Client: My target is an SRPBCC family protein from a Chloroflexota bacterium, possibly a single domain of it. Where does my nanobody sit on it?

Target: MPAQRAYDGNALARPSSRHQGGLKPMVKFEISTHINRPVAEVFKYMSDPTKLPEWNSVVEEATPSETPVRVGTKIQVRARFLGRKIDSPSVVTEYEVNKRYTNKSERPFALTITNTFETEGGGTKVGAIFDGDAAGFFKLAEPILARIAKKQFQAQLDTAKELLEAQVPVQT

Starting nanobody: QLQLVESGGGLVQAGGSMRLSCAASGTIFRWKVGWHRQAPGKQRELVAKIYGSLERYDDSVKGRFTISRDNTKNTVYLQMNSLKVEDTAVYYCAAWKIGSPDKKYWGQGTQVTVSS

This is the structural model for those sequences.
């Protein structure tokens, strides 16, 4: 049984609303950050799979089947998460310029990641919505480490924020 | 410890071009790398920096200098075009991690001299 903490107190541990009618449990959680850059600049960077390894520390390589990306584009992802090597083919299932970018994979477990973008003041609110197989998710990120996993995913958004906002004066 | 070695400096006529190289002893993937310069009697200043596909330039060199990298060779380049006498300086390569800008690893520098 997963640890109680993994089920009870963390967005990573919350049972999915899709767990109805006897279907397998799903986990859905969402994180966000504010990036003080225009939405078009933010979307262009974060929706380019070839840039994913720059800001997403778990991704070592991401190779799209075509450029520019569109619905139906396949992306071969090579990742390392909590010490484990993961080869994860995915497909782009939503692509709305400056608004949404969604990837779905079935291996190592079913996972849909949606990145959302909206203008917020003079910048961009970037969201990431994770929707996946709960058993597979917690097997990969052992239940006691579930809080660490969400923190790692938040750090990915914050790294993108730092990189995109790095329009500072010359320094020594 | 990451080691950096600059090369490619020398004497060039104003209006000319020169390419500097910064070879790293290990991977520079997920490292910030910057070119700095120090003219006689002045403080060392950042000229250009690169992280991944992201490039930034000091206003005094925008449009004239281009920073680039080759991860397979662990090397960062500075292409300098339309050189001016005021570009004369010792050019230094530095590398640092995101979140640790105060822990830079420096090369020994290469002299660039632009004659009028």
């Amino acid at each position: 049984m997963p640890a109680q903490r993994a089920y009870d107190g963390n967005a990573l541990a919350r049972p999915s609303s899709r767990h109805q009618g006897g279907l397998k449990p799903m986990v859905k959680f969402e994180i966000s950050t504010h990036i003080n850059r225009p939405v078009a600049e933010v979307f262009k960077y974060m929706s380019d799979p070839t840039k994913l390894p720059e800001w997403n520390s778990v991704v070592e390589e991401a190779t799209p089947s075509e450029t520019p990306v569109r619905v139906g584009t396949k992306i071969q992802v090579r990742a390392r998460f909590l010490g484990r090597k993961i080869d994860s083919p995915s497909v782009v299932t939503e692509y709305e310029v400056n608004k949404r970018y969604t990837n779905k994979s079935e291996r190592p477990f079913a996972l849909t990641i949606t990145n959302t973008f909206e203008t917020e003041g003079g910048g961009t609110k970037v969201g990431a919505i994770f929707d996946g197989d709960a058993a597979g998710f917690f097997k990969l990120a052992e239940p006691i480490l579930a809080r660490i996993a969400k923190k790692q995913f938040q750090a990915q958004l914050d790294t993108a924020k730092e990189l995109l906002e790095a329009q500072v004066p010359v320094q020594t | 410890q990451l080691q950096l070695v600059e090369s490619g400096g020398g004497l060039v006529q104003a209006g000319g071009s020169m390419r500097l190289s910064c070879a790293a002893s290990g991977t520079i993937f997920r490292w910030k790398v910057g070119w700095h310069r120090q003219a006689p009697g002045k403080q060392r200043e950042l000229v250009a920096k690169i992280y991944g596909s992201l490039e930034r330039y000091d206003d005094s060199v925008k449009g004239r200098f281009t920073i680039s990298r080759d991860n397979t060779k662990n090397t960062v380049y500075l292409q300098m075009n339309s050189l001016k006498v005021e570009d004369t300086a010792v050019y230094y390569c530095a590398a640092w991690k995101i979140g640790s800008p105060d822990k830079k690893y420096w090369g020994q520098g290469t002299q660039v001299t632009v004659s009028s």

Consultant: It spans two stretches of helix and loop on the target, one from Y45 to V59 and the other from E162 to V170. All structures and binding effects here are computed predictions, not laboratory measurements. Numbering is sequential along each chain, with no antibody scheme.

Client: What does S53K do in CDR2?

Consultant: The predicted effect is negative, so the starting design remains the current lead. Binder S53 rests against target K51 and hydrogen-bonds to target E54 through both backbone and side chain. With lysine, the nanobody cannot be placed reliably. A long, positive side chain may be crowded here or repelled by target K51.

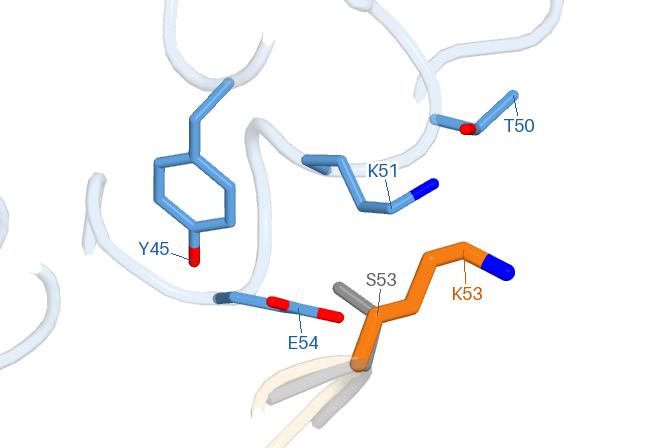
S53K laid onto the earlier pose, with the old side chain gray, the new one orange, and target Y45, T50, K51 and E54 blue. The close-ups each come from a single predicted structure, whose polar contacts are dashed; the text follows the consensus of the predictions, so the two can differ.

Client: And I98V, in CDR3?

Consultant: It is predicted to destabilize the complex, so isoleucine stays. Binder I98 lies against E162 and L163 on a target helix, whereas the variant has no dependable binding arrangement. Valine is one carbon smaller and may fall short of that surface.

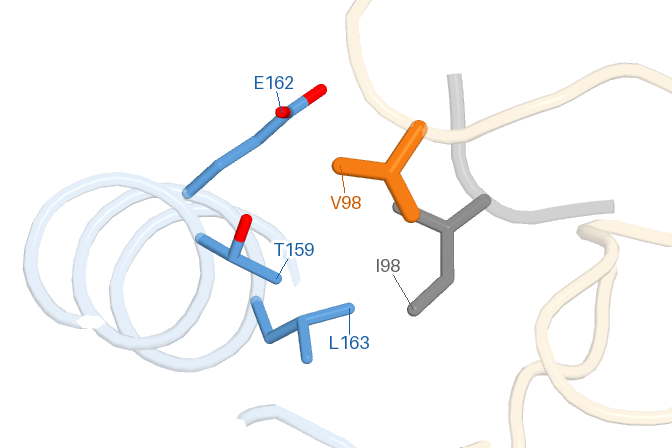
I98V beside target T159, E162 and L163.

Client: How does R56Y in CDR2 fare?

Consultant: The modelled interface improves, and this variant becomes the current lead. The arginine lies against target P169, while the tyrosine meets target V168, and binder L54 gains contact with target Q167. An aromatic ring plausibly suits this largely nonpolar loop better than a flexible, charged side chain.

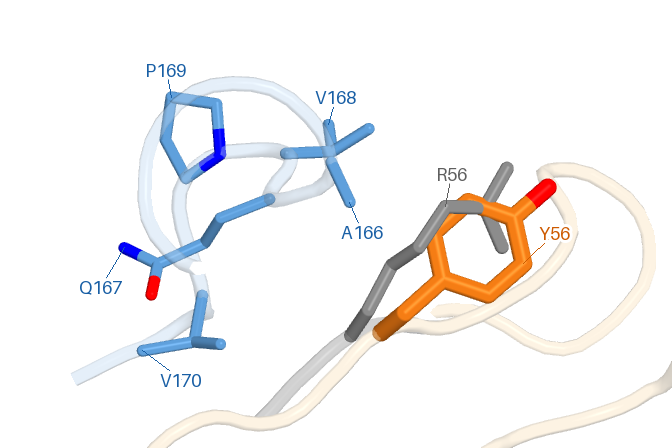
R56Y with target residues A166 through V170.

Client: What about L54S, in the same binder loop?

Consultant: This variant is expected to be a much weaker binder and is set aside. Binder L54 nestles against target Y45, L163 and Q167, bridging both stretches of the site. With serine, no trustworthy pose emerges, probably because so small and polar a residue cannot supply that hydrophobic bridge.

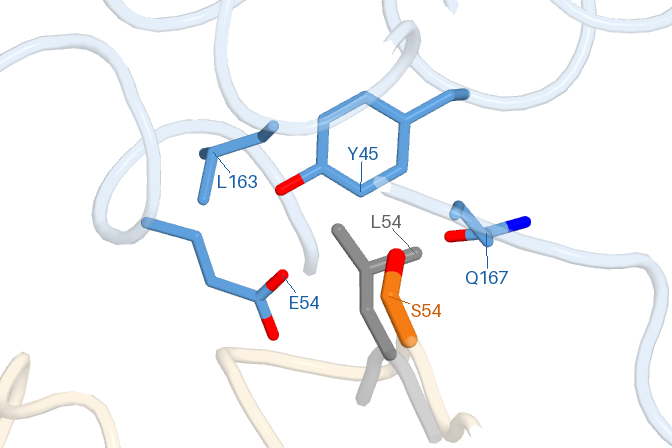
L54S laid onto the earlier pose, near target Y45, E54, L163 and Q167.

Client: And L54H?

Consultant: The predicted effect is strongly negative, so the current lead keeps leucine. In place of its packing against target Y45, L163 and Q167, there is only an uncertain placement of the nanobody. Histidine has bulk but is flat and polar, which suggests that shape and hydrophobicity matter here as well as size.

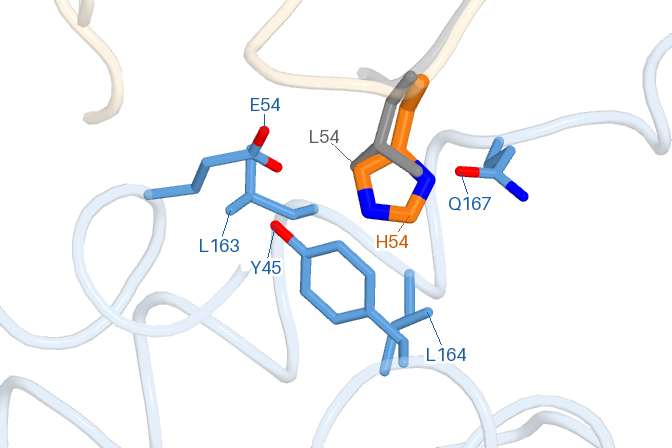
L54H laid onto the earlier pose, near target Y45, E54, L163, L164 and Q167.

Client: What happens with K32Y in CDR1?

Consultant: It is predicted to stabilize the complex greatly, and it joins R56Y in the current lead. The lysine forms a salt bridge with target E162, while the tyrosine only grazes target E162, L163 and A166. Those contacts don't explain so large a gain, though the result shows that a modelled salt bridge can be dispensable.

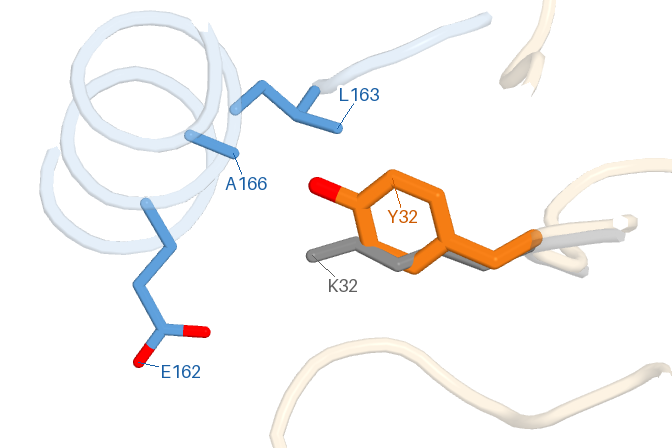
K32Y next to target E162, L163 and A166.

Client: How about S53T?

Consultant: The modelled interface deteriorates, and serine is retained. Threonine preserves the contact with target K51 and the hydrogen bonding to target E54, and it also presses against that glutamate. No lost contact accounts for the result. Taken with S53K, it hints that there is little room beyond a serine.

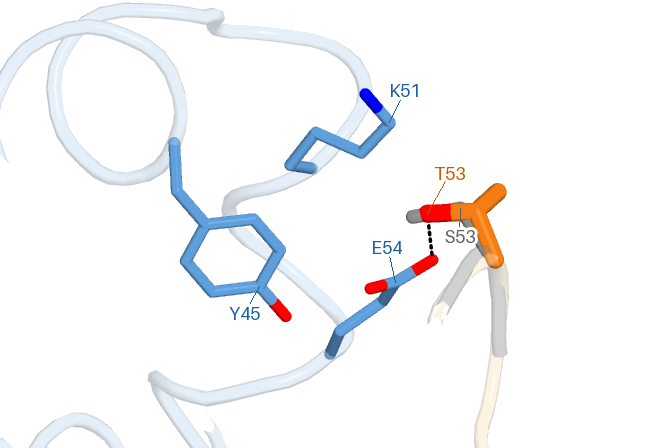
S53T with target Y45, K51 and E54.

Client: What does R30K do in CDR1?

Consultant: A weaker binder is expected, so arginine stays. Binder R30 hydrogen-bonds to the backbone of target P53, N56, S57 and V59 and leans on target S57. Lysine merely brushes target P53, N56 and S57. The charge is the same, so the likely difference is arginine's broad guanidinium group, which can reach several backbone carbonyls at once.

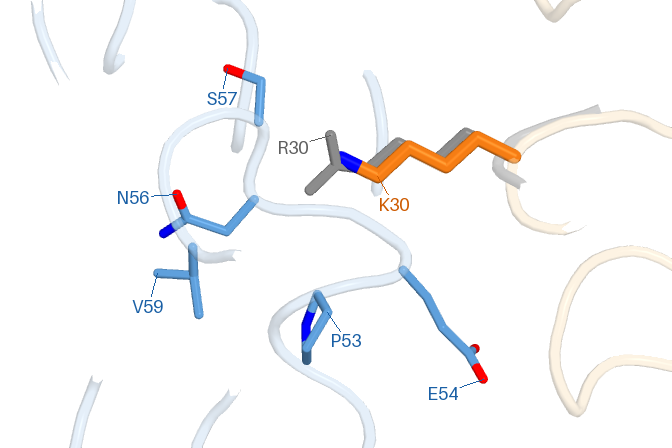
R30K among target P53, E54, N56, S57 and V59.

Client: And D58N, in CDR2?

Consultant: The predicted effect is positive, and the change enters the current lead. The aspartate has no lasting contact with the target, but asparagine sits against target V168 and hydrogen-bonds to the backbone of target P169. Binder framework residue L46 also gains contact with target V168, and binder K49 gains a hydrogen bond to the backbone of target Q167. An amide can donate a hydrogen bond where a carboxylate cannot, which may help seat this target loop.

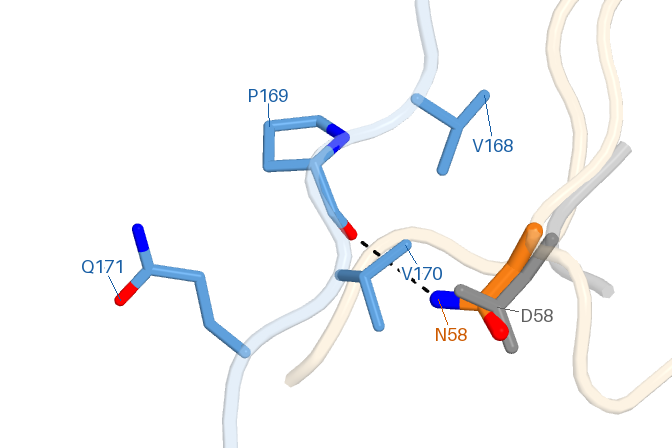
D58N alongside target V168, P169, V170 and Q171.

Client: What about I98N?

Consultant: The predicted effect is neutral, so the current lead keeps isoleucine. Packing against target E162 and L163 gives way to a hydrogen bond with target E162. The polar interaction seems roughly to repay the lost nonpolar contact.

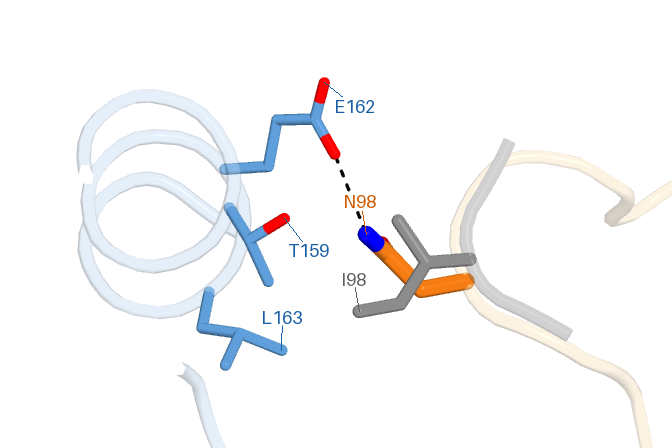
I98N near target T159, E162 and L163.

Client: How does Y57I in CDR2 turn out?

Consultant: It is predicted to destabilize the complex and is not carried forward. Binder Y57 only skims target V168, and isoleucine makes no consistent contact, but the surroundings shift. Binder L46 leaves target V168, and binder K49 and Y56 lose hydrogen bonds to the backbone of target Q167 and L163, respectively. In exchange, binder L54 touches target Q167, and the backbones of binder E55 and G99 hydrogen-bond to target Q167 and E162, respectively. The tyrosine may act mainly by positioning its neighbors.

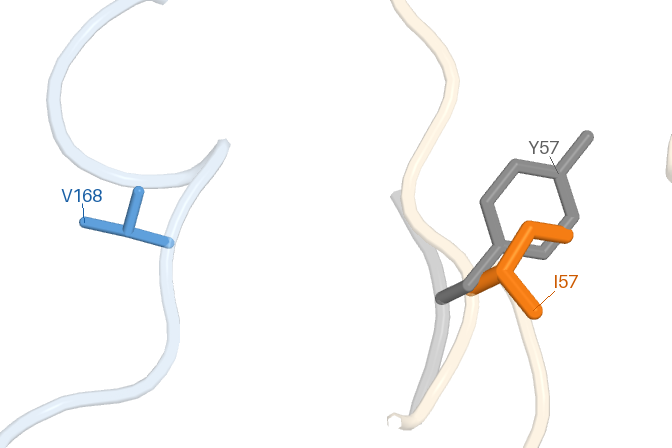
Y57I beside target V168.

Client: And I98W?

Consultant: The modelled interface deteriorates sharply, so isoleucine remains. Tryptophan lies against target T159 instead of E162 and L163. Farther away, binder K49 loses its hydrogen bond to target Q167, and binder N58 loses contact with target V168. The large ring may fit poorly and nudge the nanobody away from that loop.

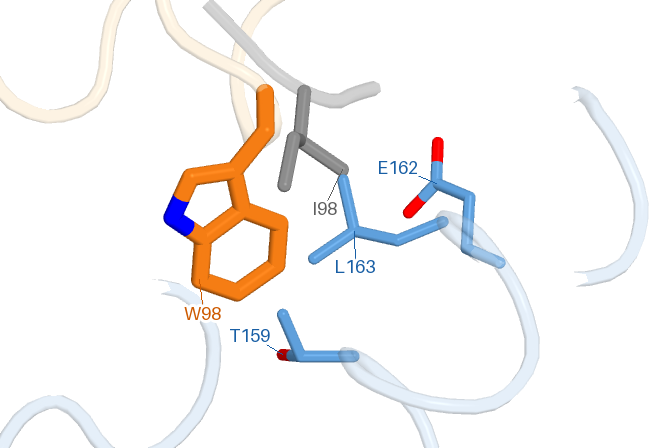
I98W with target T159, E162 and L163.

Client: What is the prediction for Y56I?

Consultant: The variant is expected to be a far weaker binder and is dropped. In the current lead, binder Y56 now rests on target A166 and hydrogen-bonds to the backbone of target L163. Isoleucine touches target A166 and Q167 but has no hydroxyl for that bond. Although the backbone of binder G99 gains a hydrogen bond to target E162, binder L46 and N58 part from target V168, and binder K49 loses its bond to target Q167. Hydrophobicity alone seems insufficient here.

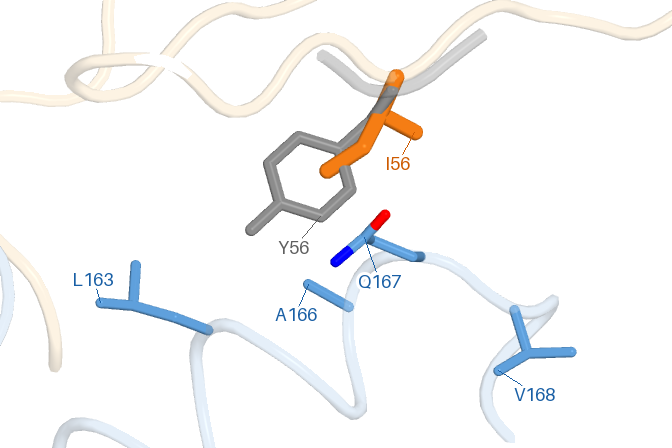
Y56I near target L163, A166, Q167 and V168.

Client: What does N58V do?

Consultant: Its predicted effect is negative, and asparagine stays. Valine keeps neither the packing against target V168 nor the hydrogen bond to target P169, and binder K49 loses its bond to target Q167. As both aspartate and valine trail asparagine, a neutral hydrogen-bond donor appears to suit this position.

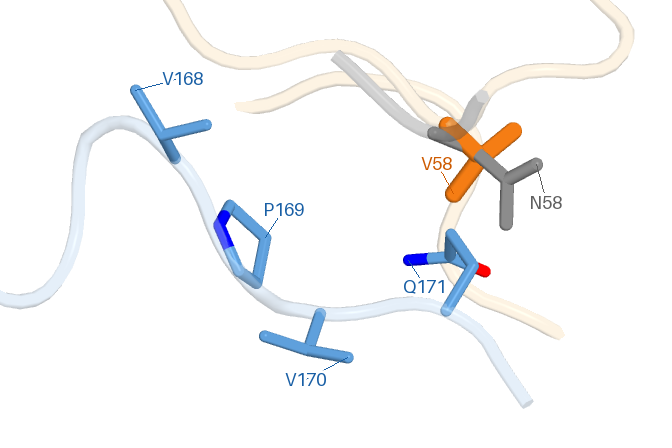
N58V with target residues V168 through Q171.

Client: And L54S, made in the current lead?

Consultant: It is predicted to destabilize the complex severely, so leucine is kept. Binder L54 contacts target Y45 and L163 here, and serine again leaves the binding arrangement unresolved. K32Y and D58N apparently cannot compensate for losing this hydrophobic anchor.

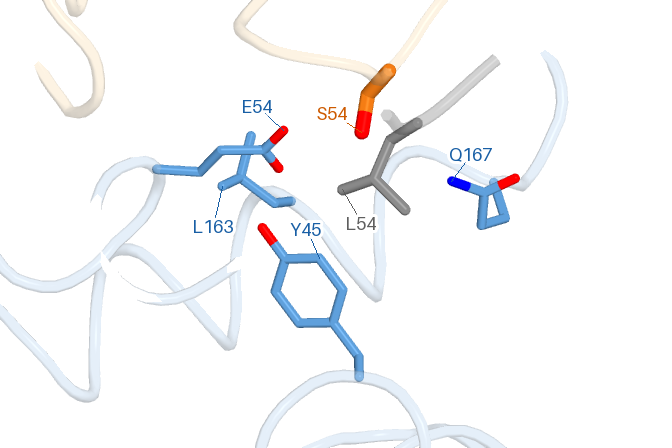
L54S beside target Y45, E54, L163 and Q167.

Client: What about S100D in CDR3?

Consultant: The modelled interface is about as good as before, and the current lead stands. Neither serine nor aspartate makes a persistent contact with the target, which probably explains why the added charge matters little.

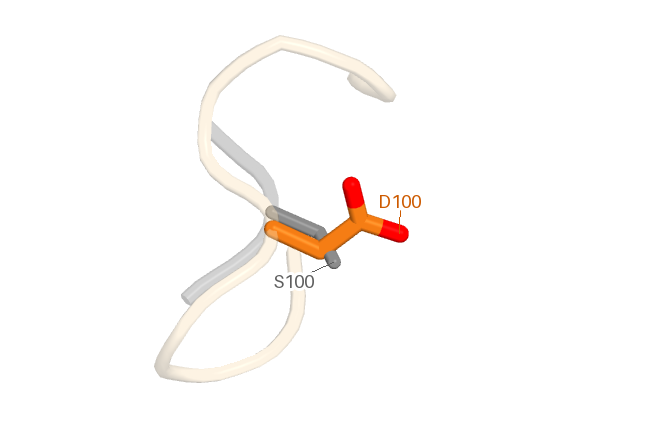
S100D, with no target residue near enough to be drawn.

Client: Which design comes out best overall?

Consultant: The K32Y/R56Y/D58N variant, which has a confidently modelled interface and is expected to be a much stronger binder than the starting nanobody.

Its sequence: QLQLVESGGGLVQAGGSMRLSCAASGTIFRWYVGWHRQAPGKQRELVAKIYGSLEYYNDSVKGRFTISRDNTKNTVYLQMNSLKVEDTAVYYCAAWKIGSPDKKYWGQGTQVTVSS

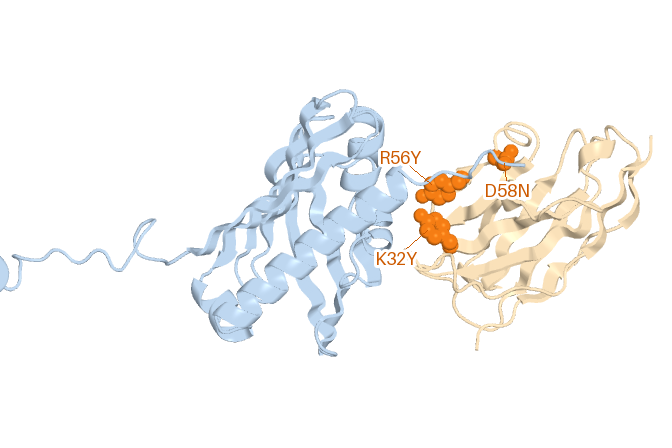
The whole final complex, with the target pale blue, the binder pale orange and the K32Y/R56Y/D58N side chains as orange spheres.

Client: So what does this target want from a binder?

Consultant: Around target P53, the predictions favor binder R30 for hydrogen bonds to the backbone, with binder F29 packing alongside. Binder Y51 and a small S53 engage target E54, while a hydrophobic binder L54 bridges target Y45 and L163. No variant tests binder F29 or Y51, so their roles rest on contacts alone.

Along the target helix bearing E162 and L163, the predictions favor tyrosines at binder positions 32 and 56, each offering a ring and a hydroxyl. In the final model, binder Y32 hydrogen-bonds to target E162 and lies against target L163. Binder position 98 accepts isoleucine or asparagine. The adjoining target loop is best served by the amide of binder N58, accompanied by contacts from binder L46 and K49.

On the binder, the predictions argue most strongly against serine or histidine at 54, isoleucine at 56 and tryptophan at 98. They also disfavor lysine at 53, isoleucine at 57, and aspartate or valine at 58. Even the conservative changes R30K, S53T and I98V carry a predicted cost, so reach and hydrogen-bond geometry deserve as much attention as chemical class.